Edits to a nanobody directed at a Chromobacterium DUF6979 protein

The target is a DUF6979 family protein from Chromobacterium.

Target sequence: MQQSRLEAIELYKTGTPLPEAWHLAAIKIFSQKQQASIEKGCPKSAFLGLASAGKIKGIPKGNYTKSEDNKNYALTALEIITNNPLLASDAKLLWKLVMNGVEKSHNQQMDVVITLWNAKKFSHQ

Starting nanobody, numbered sequentially rather than by an antibody scheme: QVQLVESGGGLVQPGGSLRLSCAASGFTHPLHYMAWFRQAPGKEREGVSWLRLVTSKTTYVDSVKDRFTISRHNANNTVYLQMNMLKPEDTAIYYCAATQPVTFSRRPEDWKYWGQGTQVTVSS

Here is the predicted structure of the unmutated complex.
């Protein structure tokens, strides 16, 4: 899973459109058992939301997803980790902080943010 | 449905203090910022102070720095504006506002949720 996010950035640099690059990178990395996770919309939308906001090194600001909710969750998580990097080790706690009292199920949006953070892929790192 | 309810306005002499409150309810997605704006007679609505809820980071316009303090009460999304050393030019209707986008903006038109406003009058 972590490897697919890094490979999507590399595929984008060679001209593959970013949503397609995410999917292709995920297929190369996930086992047959894990392939259901590459079909999930939430982690993809979180990644594309971060890219849309211009937060990922080498990817221009744009409109890569229509999902405002997952974009805002990912951006909020990035802000929290930037202020307290120790939170990049606990996806469940990070999700709880992002929700700030709202009850919603976590669907790997925080895993995307944490993976990119630990790989130093955000523009301000 | 998101509702913002302000309280605490009133009439005060120059040099006095007031504390405004804003209670937020009815949200089904996280609120990211809460803020105070004000509108003096014959003027456009202008920002006063902004609070990033998840980090508690505060921002103020220069004209109120060191006199006004924005804060929040616990985790219930109640926000306060402590106004000290009030001046006649602080006279305005004060509005509480909230937004869900994480992009910070000082412009009133970028804010989605608004209270009804509370009058603050500083008479000489």
């Amino acid at each position: 899973m972590q490897q697919s996010r890094l490979e999507a950035i590399e595929l984008y640099k060679t001209g593959t459109p970013l949503p397609e690059a995410w999917h292709l990178a995920a297929i190369k990395i996930f086992s047959q058992k894990q392939q259901a996770s590459i079909e999930k919309g939430c982690p993809k939308s979180a990644f594309l939301g971060l890219a849309s906001a211009g937060k990922i090194k080498g990817i221009p600001k744009g409109n890569y997803t229509k999902s405002e909710d997952n974009k805002n969750y990912a951006l909020t998580a990035l802000e929290i980790i930037t202020n307290n990097p120790l939170l990049a080790s606990d996806a469940k706690l990070l999700w709880k902080l992002v929700m700030n009292g709202v009850e919603k199920s976590h669907n790997q949006q925080m895993d995307v943010v944490i993976t990119l953070w630990n790989a130093k892929k955000f523009s301000h790192q | 449905q998101v509702q913002l309810v302000e309280s605490g306005g009133g009439l005060v002499q120059p040099g006095g203090s007031l504390r405004l409150s804003c209670a937020a309810s009815g949200f089904t997605h996280p609120l990211h910022y809460m803020a105070w704006f004000r509108q003096a007679p014959g003027k456009e609505r202008e920002g006063v102070s902004w609070l990033r809820l998840v980090t508690s980071k505060t921002t103020y316009v220069d004209s109120v720095k060191d006199r006004f303090t924005i804060s929040r009460h616990n985790a219930n999304n109640t926000v306060y504006l402590q106004m000290n050393m009030l001046k006649p030019e602080d006279t305005a209707i004060y509005y509480c506002a909230a937004t869900q986008p994480v992009t910070f903006s000082r412009r009133p038109e970028d804010w989605k949720y608004w209270g009804q406003g509370t009058q603050v009058t500083v008479s000489s």

All structures and effects on binding described here are computed, not measured.

The first design puts alanine in place of the binder's Pro30, in CDR1, and methionine in place of Leu53, in CDR2. The proline rests against target Tyr73, Met99 and Val102, while the leucine only grazes target Asn100. Predicted affinity falls sharply, and the starting nanobody remains the baseline. No reliable binding pose emerges. Loss of the proline's nonpolar contacts is a plausible cause, though the two edits cannot be separated.

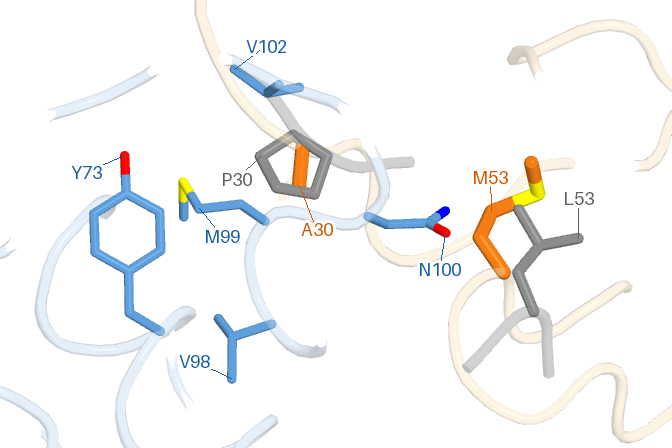
Alanine in place of Pro30 and methionine in place of Leu53, with old side chains gray, new ones orange, and target Tyr73, Met99, Asn100 and Val102 blue. The close-ups each come from a single predicted structure, whose polar contacts are dashed; a bond that most other predictions lack is treated as absent in the text.

In CDR3, serine is tried in place of Pro101, which lightly brushes target Asn72. The design ranks about the same and is not kept. The serine finds no lasting partner. Binder Arg72 gains a hydrogen bond to target Asn100, while binder Arg52 loses its bond to target Thr76 and binder Val102 leaves target Leu75. These shifts may roughly cancel.

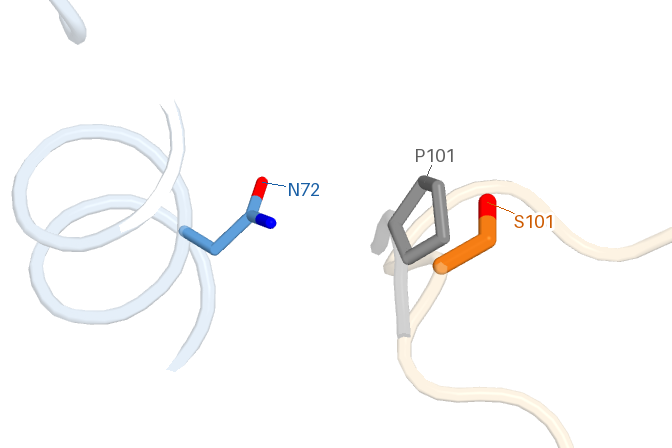
Serine in place of Pro101, shown with target Asn72.

Another design combines tyrosine in place of Phe27, aspartate in place of Pro30 and isoleucine in place of Thr55. In the baseline, Phe27 shares target Val102 with the proline, and Thr55 lies against target Glu79. The calculation strongly disfavors the combination and cannot place it with confidence. Pressing a carboxylate into the proline's nonpolar site is probably costly, but either other edit could contribute.

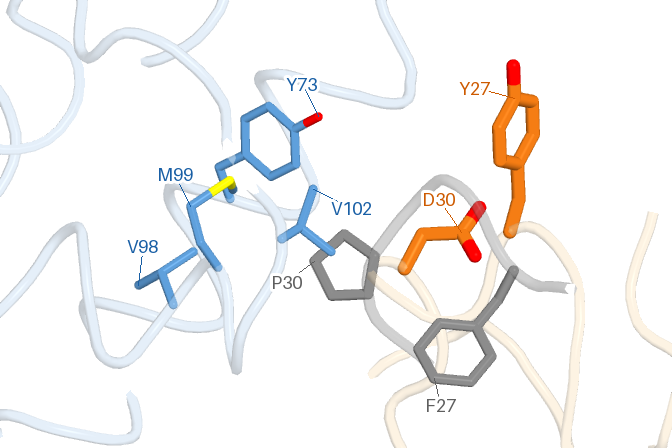
Aspartate in place of Pro30 and tyrosine in place of Phe27, with target Tyr73, Met99 and Val102.

Leucine in place of His29 comes with methionine in place of Arg52. The histidine contacts target Asp69 and hydrogen-bonds to target Tyr73; the arginine makes a hydrogen bond to target Thr76 and a salt bridge with target Glu79. Predicted affinity decreases greatly, and the pose becomes uncertain. Neither nonpolar replacement can reproduce those polar interactions, which may account for the loss.

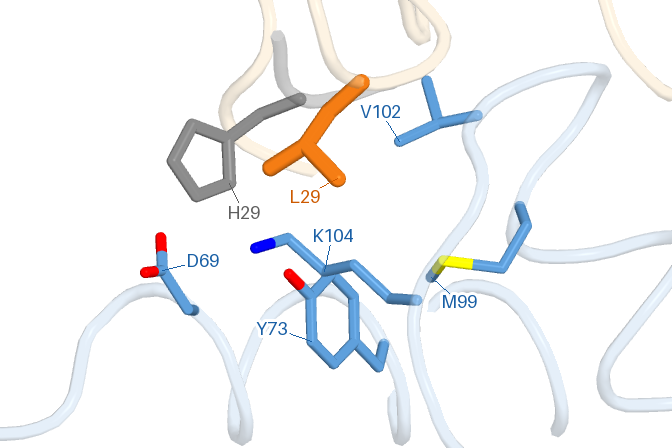
Leucine in place of His29, overlaid on the baseline pose, with target Asp69, Tyr73 and Lys104.

The next design has serine in place of His29, glycine in place of Ser56 and leucine in place of Gln100. The histidine's partners are again target Asp69 and Tyr73, whereas Ser56 has no regular partner and Gln100 just reaches target Asn72. Predicted affinity rises, and all three edits enter the baseline. Ser29 skims target Asp69, Tyr73, Val102 and Lys104, Gly56 stays unengaged, and Leu100 forms a backbone hydrogen bond to target Asn72. Binder His32 also eases away from target Thr76. The new bond or the smaller residue at 29 may help, but no single edit can be credited.

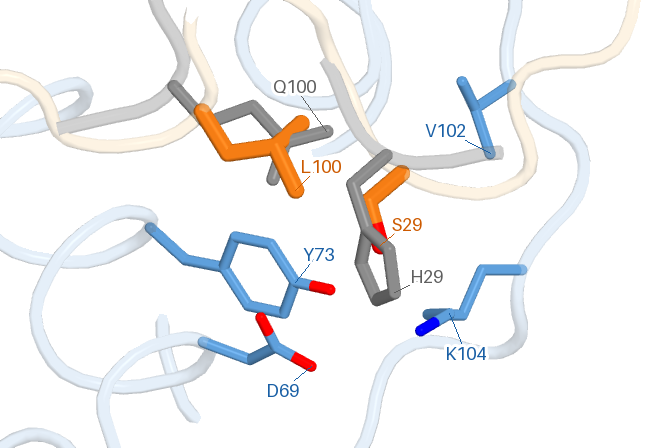
Serine in place of His29 and leucine in place of Gln100, with target Asp69, Tyr73, Val102 and Lys104.

Lysine then goes in place of Thr55, the CDR2 residue lying against target Glu79. This design ranks far worse, with no dependable pose. An opposite charge near the glutamate might seem attractive, but lysine may be too long to pair with it from this position, leaving a charged group poorly accommodated.

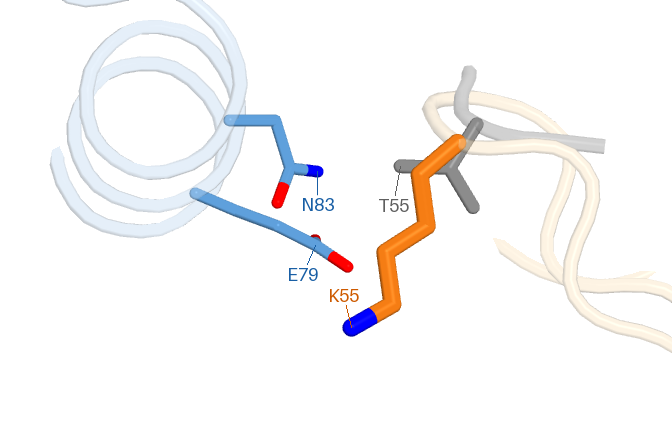
Lysine in place of Thr55, shown with target Glu79 and Asn83.

Within CDR1, isoleucine in place of Pro30 is paired with arginine in place of His32. The proline sits on target Tyr73, Met99 and Val102, and the histidine now only brushes target Asn72 and Thr76. The pair underperforms badly in silico and yields no trustworthy complex. Both replacements are larger, so crowding is possible, as is a change in loop shape without the proline.

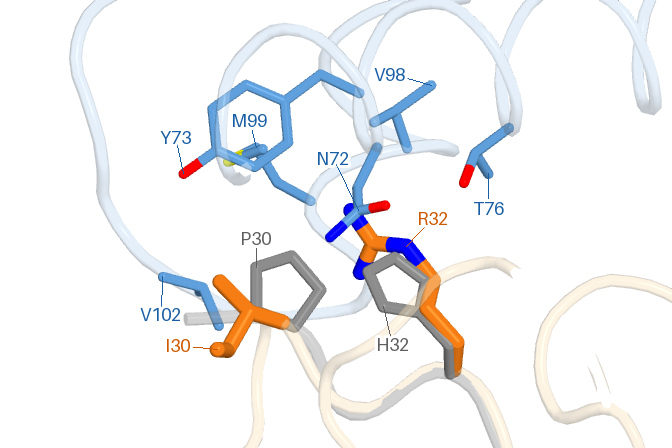
Isoleucine in place of Pro30 and arginine in place of His32, overlaid on the baseline pose, with target Asn72, Tyr73, Thr76 and Met99.

Leucine in place of Pro30, with no accompanying edit, alters the same contact with target Tyr73, Met99 and Val102. Predicted affinity falls steeply, and the binder cannot be placed reliably. Hydrophobic character alone is evidently insufficient. Proline restricts the backbone while presenting a compact ring, and a need for that combination would also fit the designs carrying alanine, aspartate and isoleucine here.

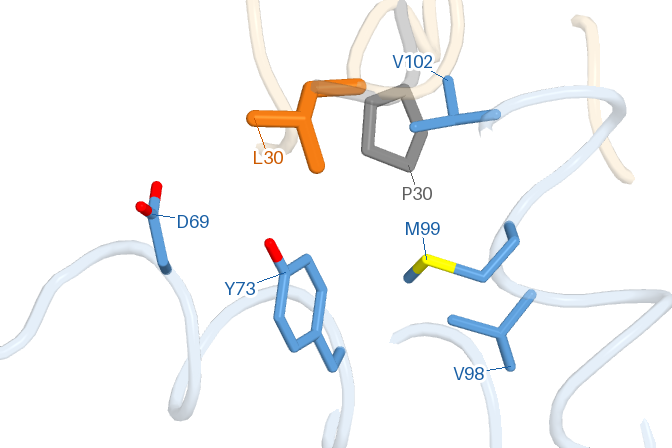
Leucine in place of Pro30, overlaid on the baseline pose, with target Tyr73, Met99 and Val102.

A further design puts asparagine in place of Ser29, isoleucine in place of Leu31 and arginine in place of Thr99. The serine makes only light contacts, Leu31 grazes target Asn100, and Thr99 has no consistent partner. The design ranks worse and is set aside. Asn29 hydrogen-bonds to target Tyr73 and Lys104, and binder Arg72 to target Asn100. However, Pro30 slips off target Val102, and the bonds from Arg52 to target Thr76 and from Leu100 to target Asn72 disappear. The new bonds seem to come at the expense of the overall fit.

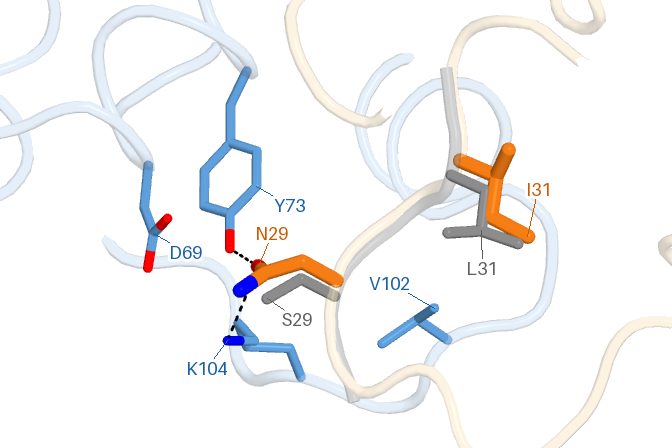
Asparagine in place of Ser29 and isoleucine in place of Leu31, with target Asp69, Tyr73 and Lys104.

In CDR2, tyrosines go in place of both Arg52, the partner of target Thr76 and Glu79, and Val54, which nestles against target Thr76 and Ile80. Predicted affinity decreases. Tyr52 contacts and hydrogen-bonds to Glu79, while Tyr54 spreads over target Thr76, Val98 and Asn100 and bonds to the Val98 backbone. Ser29 gains a bond to target Asp69, but Thr55 no longer rests on Glu79, nor binder Val102 on target Asn72. The added contacts apparently do not repay these losses and the missing salt bridge.

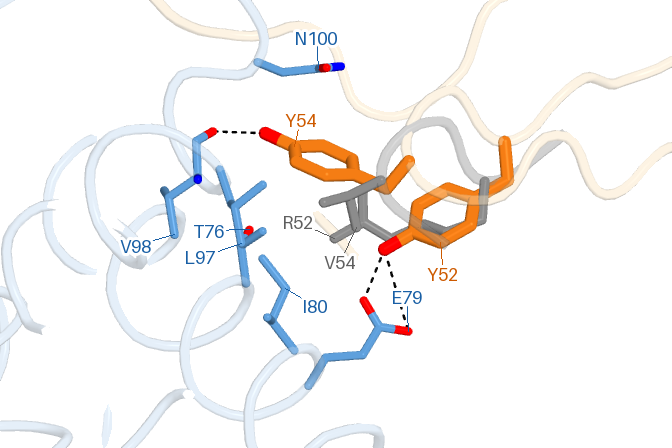
Tyrosines in place of Arg52 and Val54, with target Thr76, Glu79, Ile80, Val98 and Asn100.

Glycine in place of Ser29 is combined with phenylalanine in place of Leu31. Both old residues touch the target only lightly, the serine around Asp69 and Tyr73 and the leucine at Asn100. The design is heavily disfavored by the calculation, and no convincing pose is found. Such faint contacts do not explain so large a loss; a looser backbone or a bulky ring on either side of Pro30 might disturb the loop.

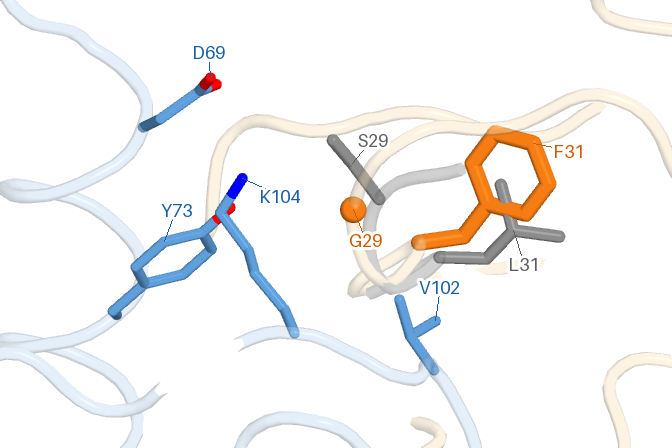
Glycine in place of Ser29 and phenylalanine in place of Leu31, with target Asp69, Tyr73, Val102 and Lys104.

Tyrosine is next tried in place of His32, which has marginal contact with target Asn72 and Thr76. It underperforms the baseline in silico. The new ring lies on target Thr76 and Val98 and hydrogen-bonds to the Val98 backbone, and binder Leu31 and Val54 both engage target Asn100. Yet Leu100 loses its backbone bond to target Asn72. The larger ring may tilt the binder toward one side of the site at a cost to the other.

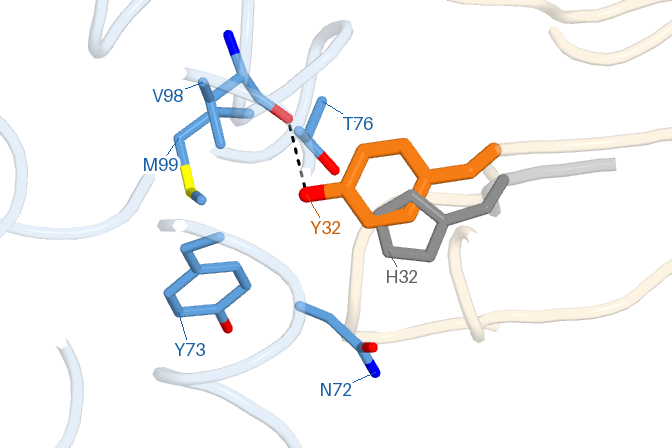
Tyrosine in place of His32, with target Asn72, Thr76 and Val98.

Leucine in place of Thr28, arginine in place of Ser29 and isoleucine in place of Leu53 come together. The threonine and serine both skim target Val102 and Lys104, the serine also reaches target Asp69 and Tyr73, and Leu53 grazes target Asn100. The combination ranks worse. Arg29 lies against Asp69 and forms a salt bridge with it, while Leu28 and Ile53 remain peripheral. The contacts offer no clear explanation, although immobilizing a long, well-solvated arginine may cost more than its salt bridge returns.

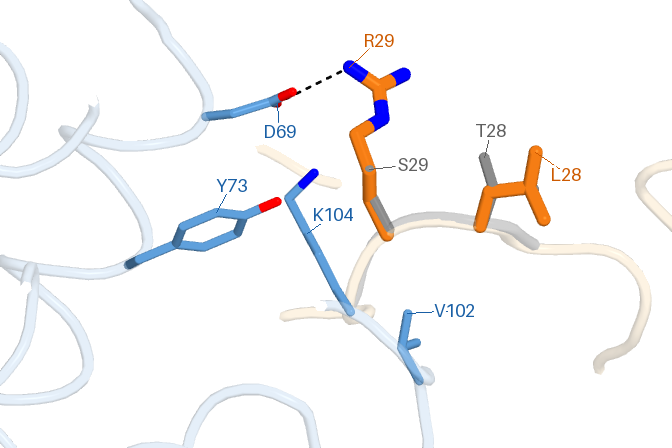
Arginine in place of Ser29 and leucine in place of Thr28, with target Asp69, Tyr73, Val102 and Lys104.

Alanine in place of His32 removes the ring that brushes target Asn72 and Thr76. Predicted affinity increases, and Ala32 joins the baseline. The alanine makes no persistent contact, so no new interaction explains the gain. Relief from crowding is a reasonable inference and agrees with the designs carrying tyrosine or arginine here.

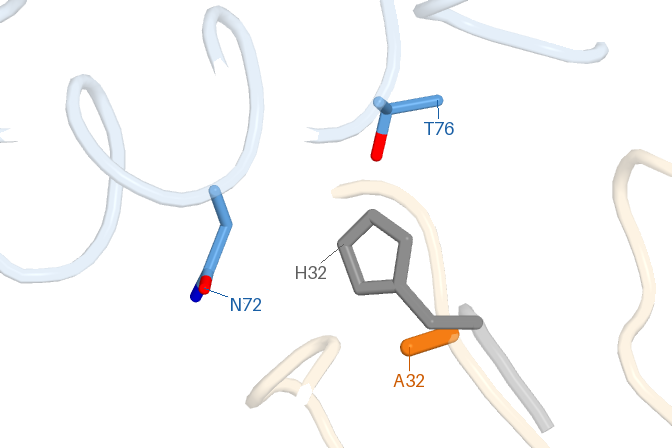
Alanine in place of His32, shown with target Asn72 and Thr76.

Histidine goes in place of Thr55, which still rests on target Glu79. Predicted affinity is essentially unchanged, and the baseline keeps its threonine. His55 maintains the contact with Glu79 and adds a hydrogen bond to it. The value of that bond may be offset by the cost of accommodating the larger ring.

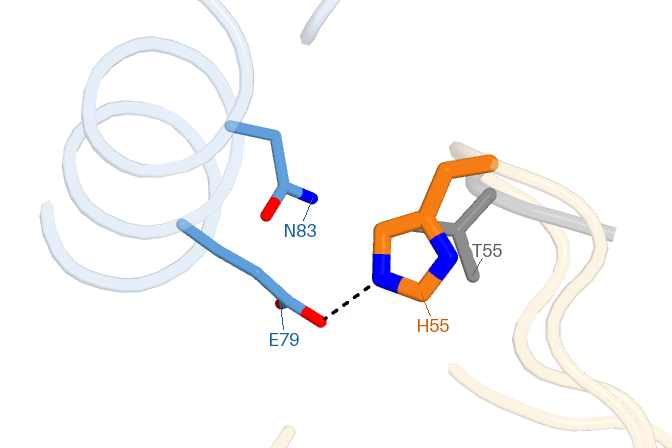
Histidine in place of Thr55, shown with target Glu79 and Asn83.

Glycine in place of Arg52 removes the side chain that hydrogen-bonds to target Thr76 and pairs with the charge of target Glu79. The calculation strongly disfavors this design and finds no settled way for it to bind. Losing the salt bridge is a likely reason, consistent with the designs carrying methionine or tyrosine here, though glycine may also loosen CDR2.

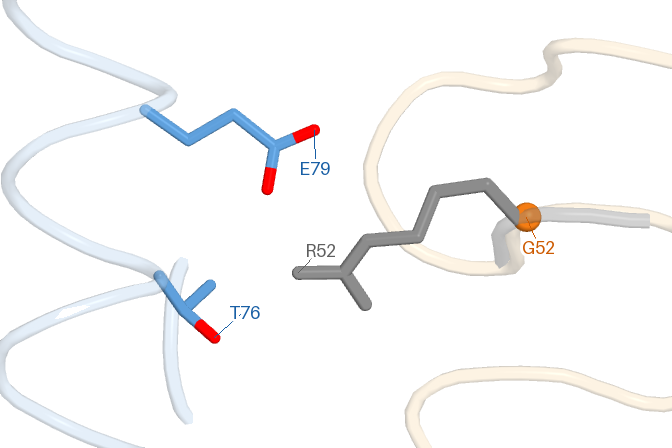
Glycine in place of Arg52, overlaid on the baseline pose, with target Thr76 and Glu79.

Asparagine in place of Thr55 is paired with glutamate in place of Pro101. The threonine touches target Glu79, and the proline just reaches target Asn72. This design outperforms the baseline in silico, and both edits are kept. Asn55 hydrogen-bonds to Glu79, while Glu101 sits near target Glu68, where like charges should repel. A compact amide donating to the carboxylate is a plausible source of the gain, but neither edit is tested alone, and the similar bond from histidine brings no clear benefit.

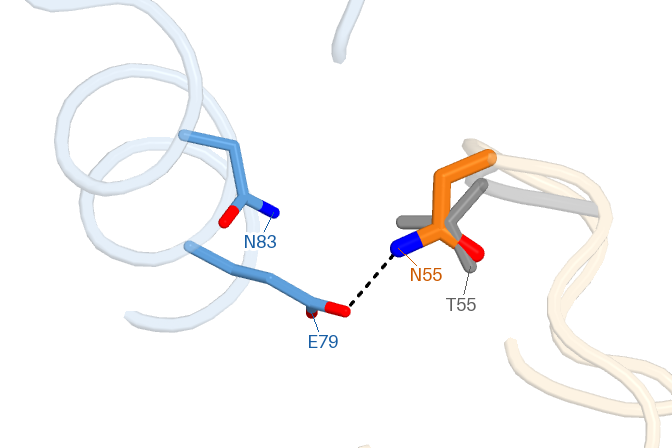
Asparagine in place of Thr55, shown with target Glu79 and Asn83.

Threonine in place of Leu53 comes with asparagine in place of Leu100. Leu53 grazes target Asn100, and Leu100 makes the backbone hydrogen bond to target Asn72. The design ranks level with the baseline and is not adopted. Both contacts survive the edits, which suggests that neither depends on a leucine side chain.

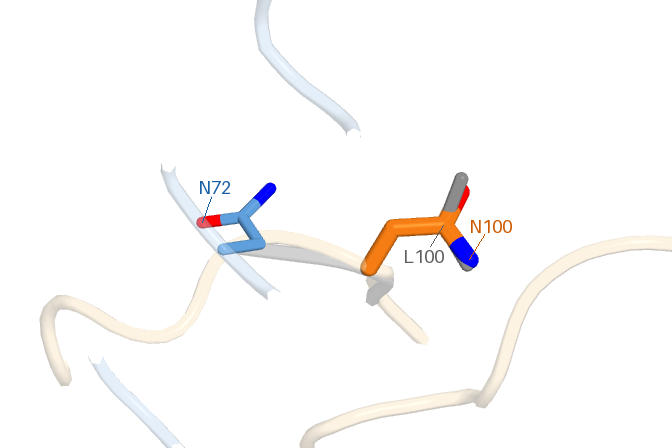
Asparagine in place of binder Leu100, shown with target Asn72.

The best design overall carries Ser29, Ala32, Asn55, Gly56, Leu100 and Glu101. It ranks far better than the starting nanobody, and its interface is predicted with confidence.

Final sequence: QVQLVESGGGLVQPGGSLRLSCAASGFTSPLAYMAWFRQAPGKEREGVSWLRLVNGKTTYVDSVKDRFTISRHNANNTVYLQMNMLKPEDTAIYYCAATLEVTFSRRPEDWKYWGQGTQVTVSS

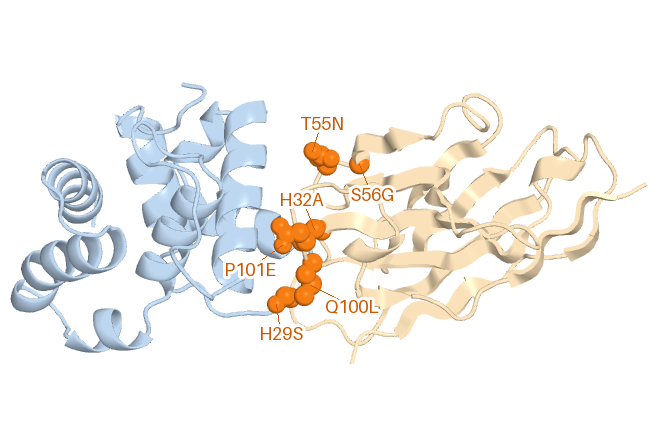
The whole final complex, with the target pale blue, the binder pale orange and the side chains that differ from the start as orange spheres.

The predictions favor a binder anchored by proline at 30, seated on target Tyr73, Met99 and Val102, and arginine at 52, paired with target Thr76 and Glu79. Nonpolar support comes from Phe27 on target Val102, Val54 on target Thr76 and Ile80, and binder Val102 on target Asn72 and Leu75. Compact, neutral polar side chains appear to suit position 29, where serine bonds to target Tyr73 in the final design, and position 55, where asparagine bonds to target Glu79. Position 32 does best with a small side chain. CDR3 holds target Asn72 through backbone bonds at positions 100 and 102, and the side chain at 100 seems to matter little. The predictions disfavor replacing either anchor, adding bulk at 32 or putting lysine at 55, and they give no reward for new hydrogen bonds gained at the expense of the existing fit.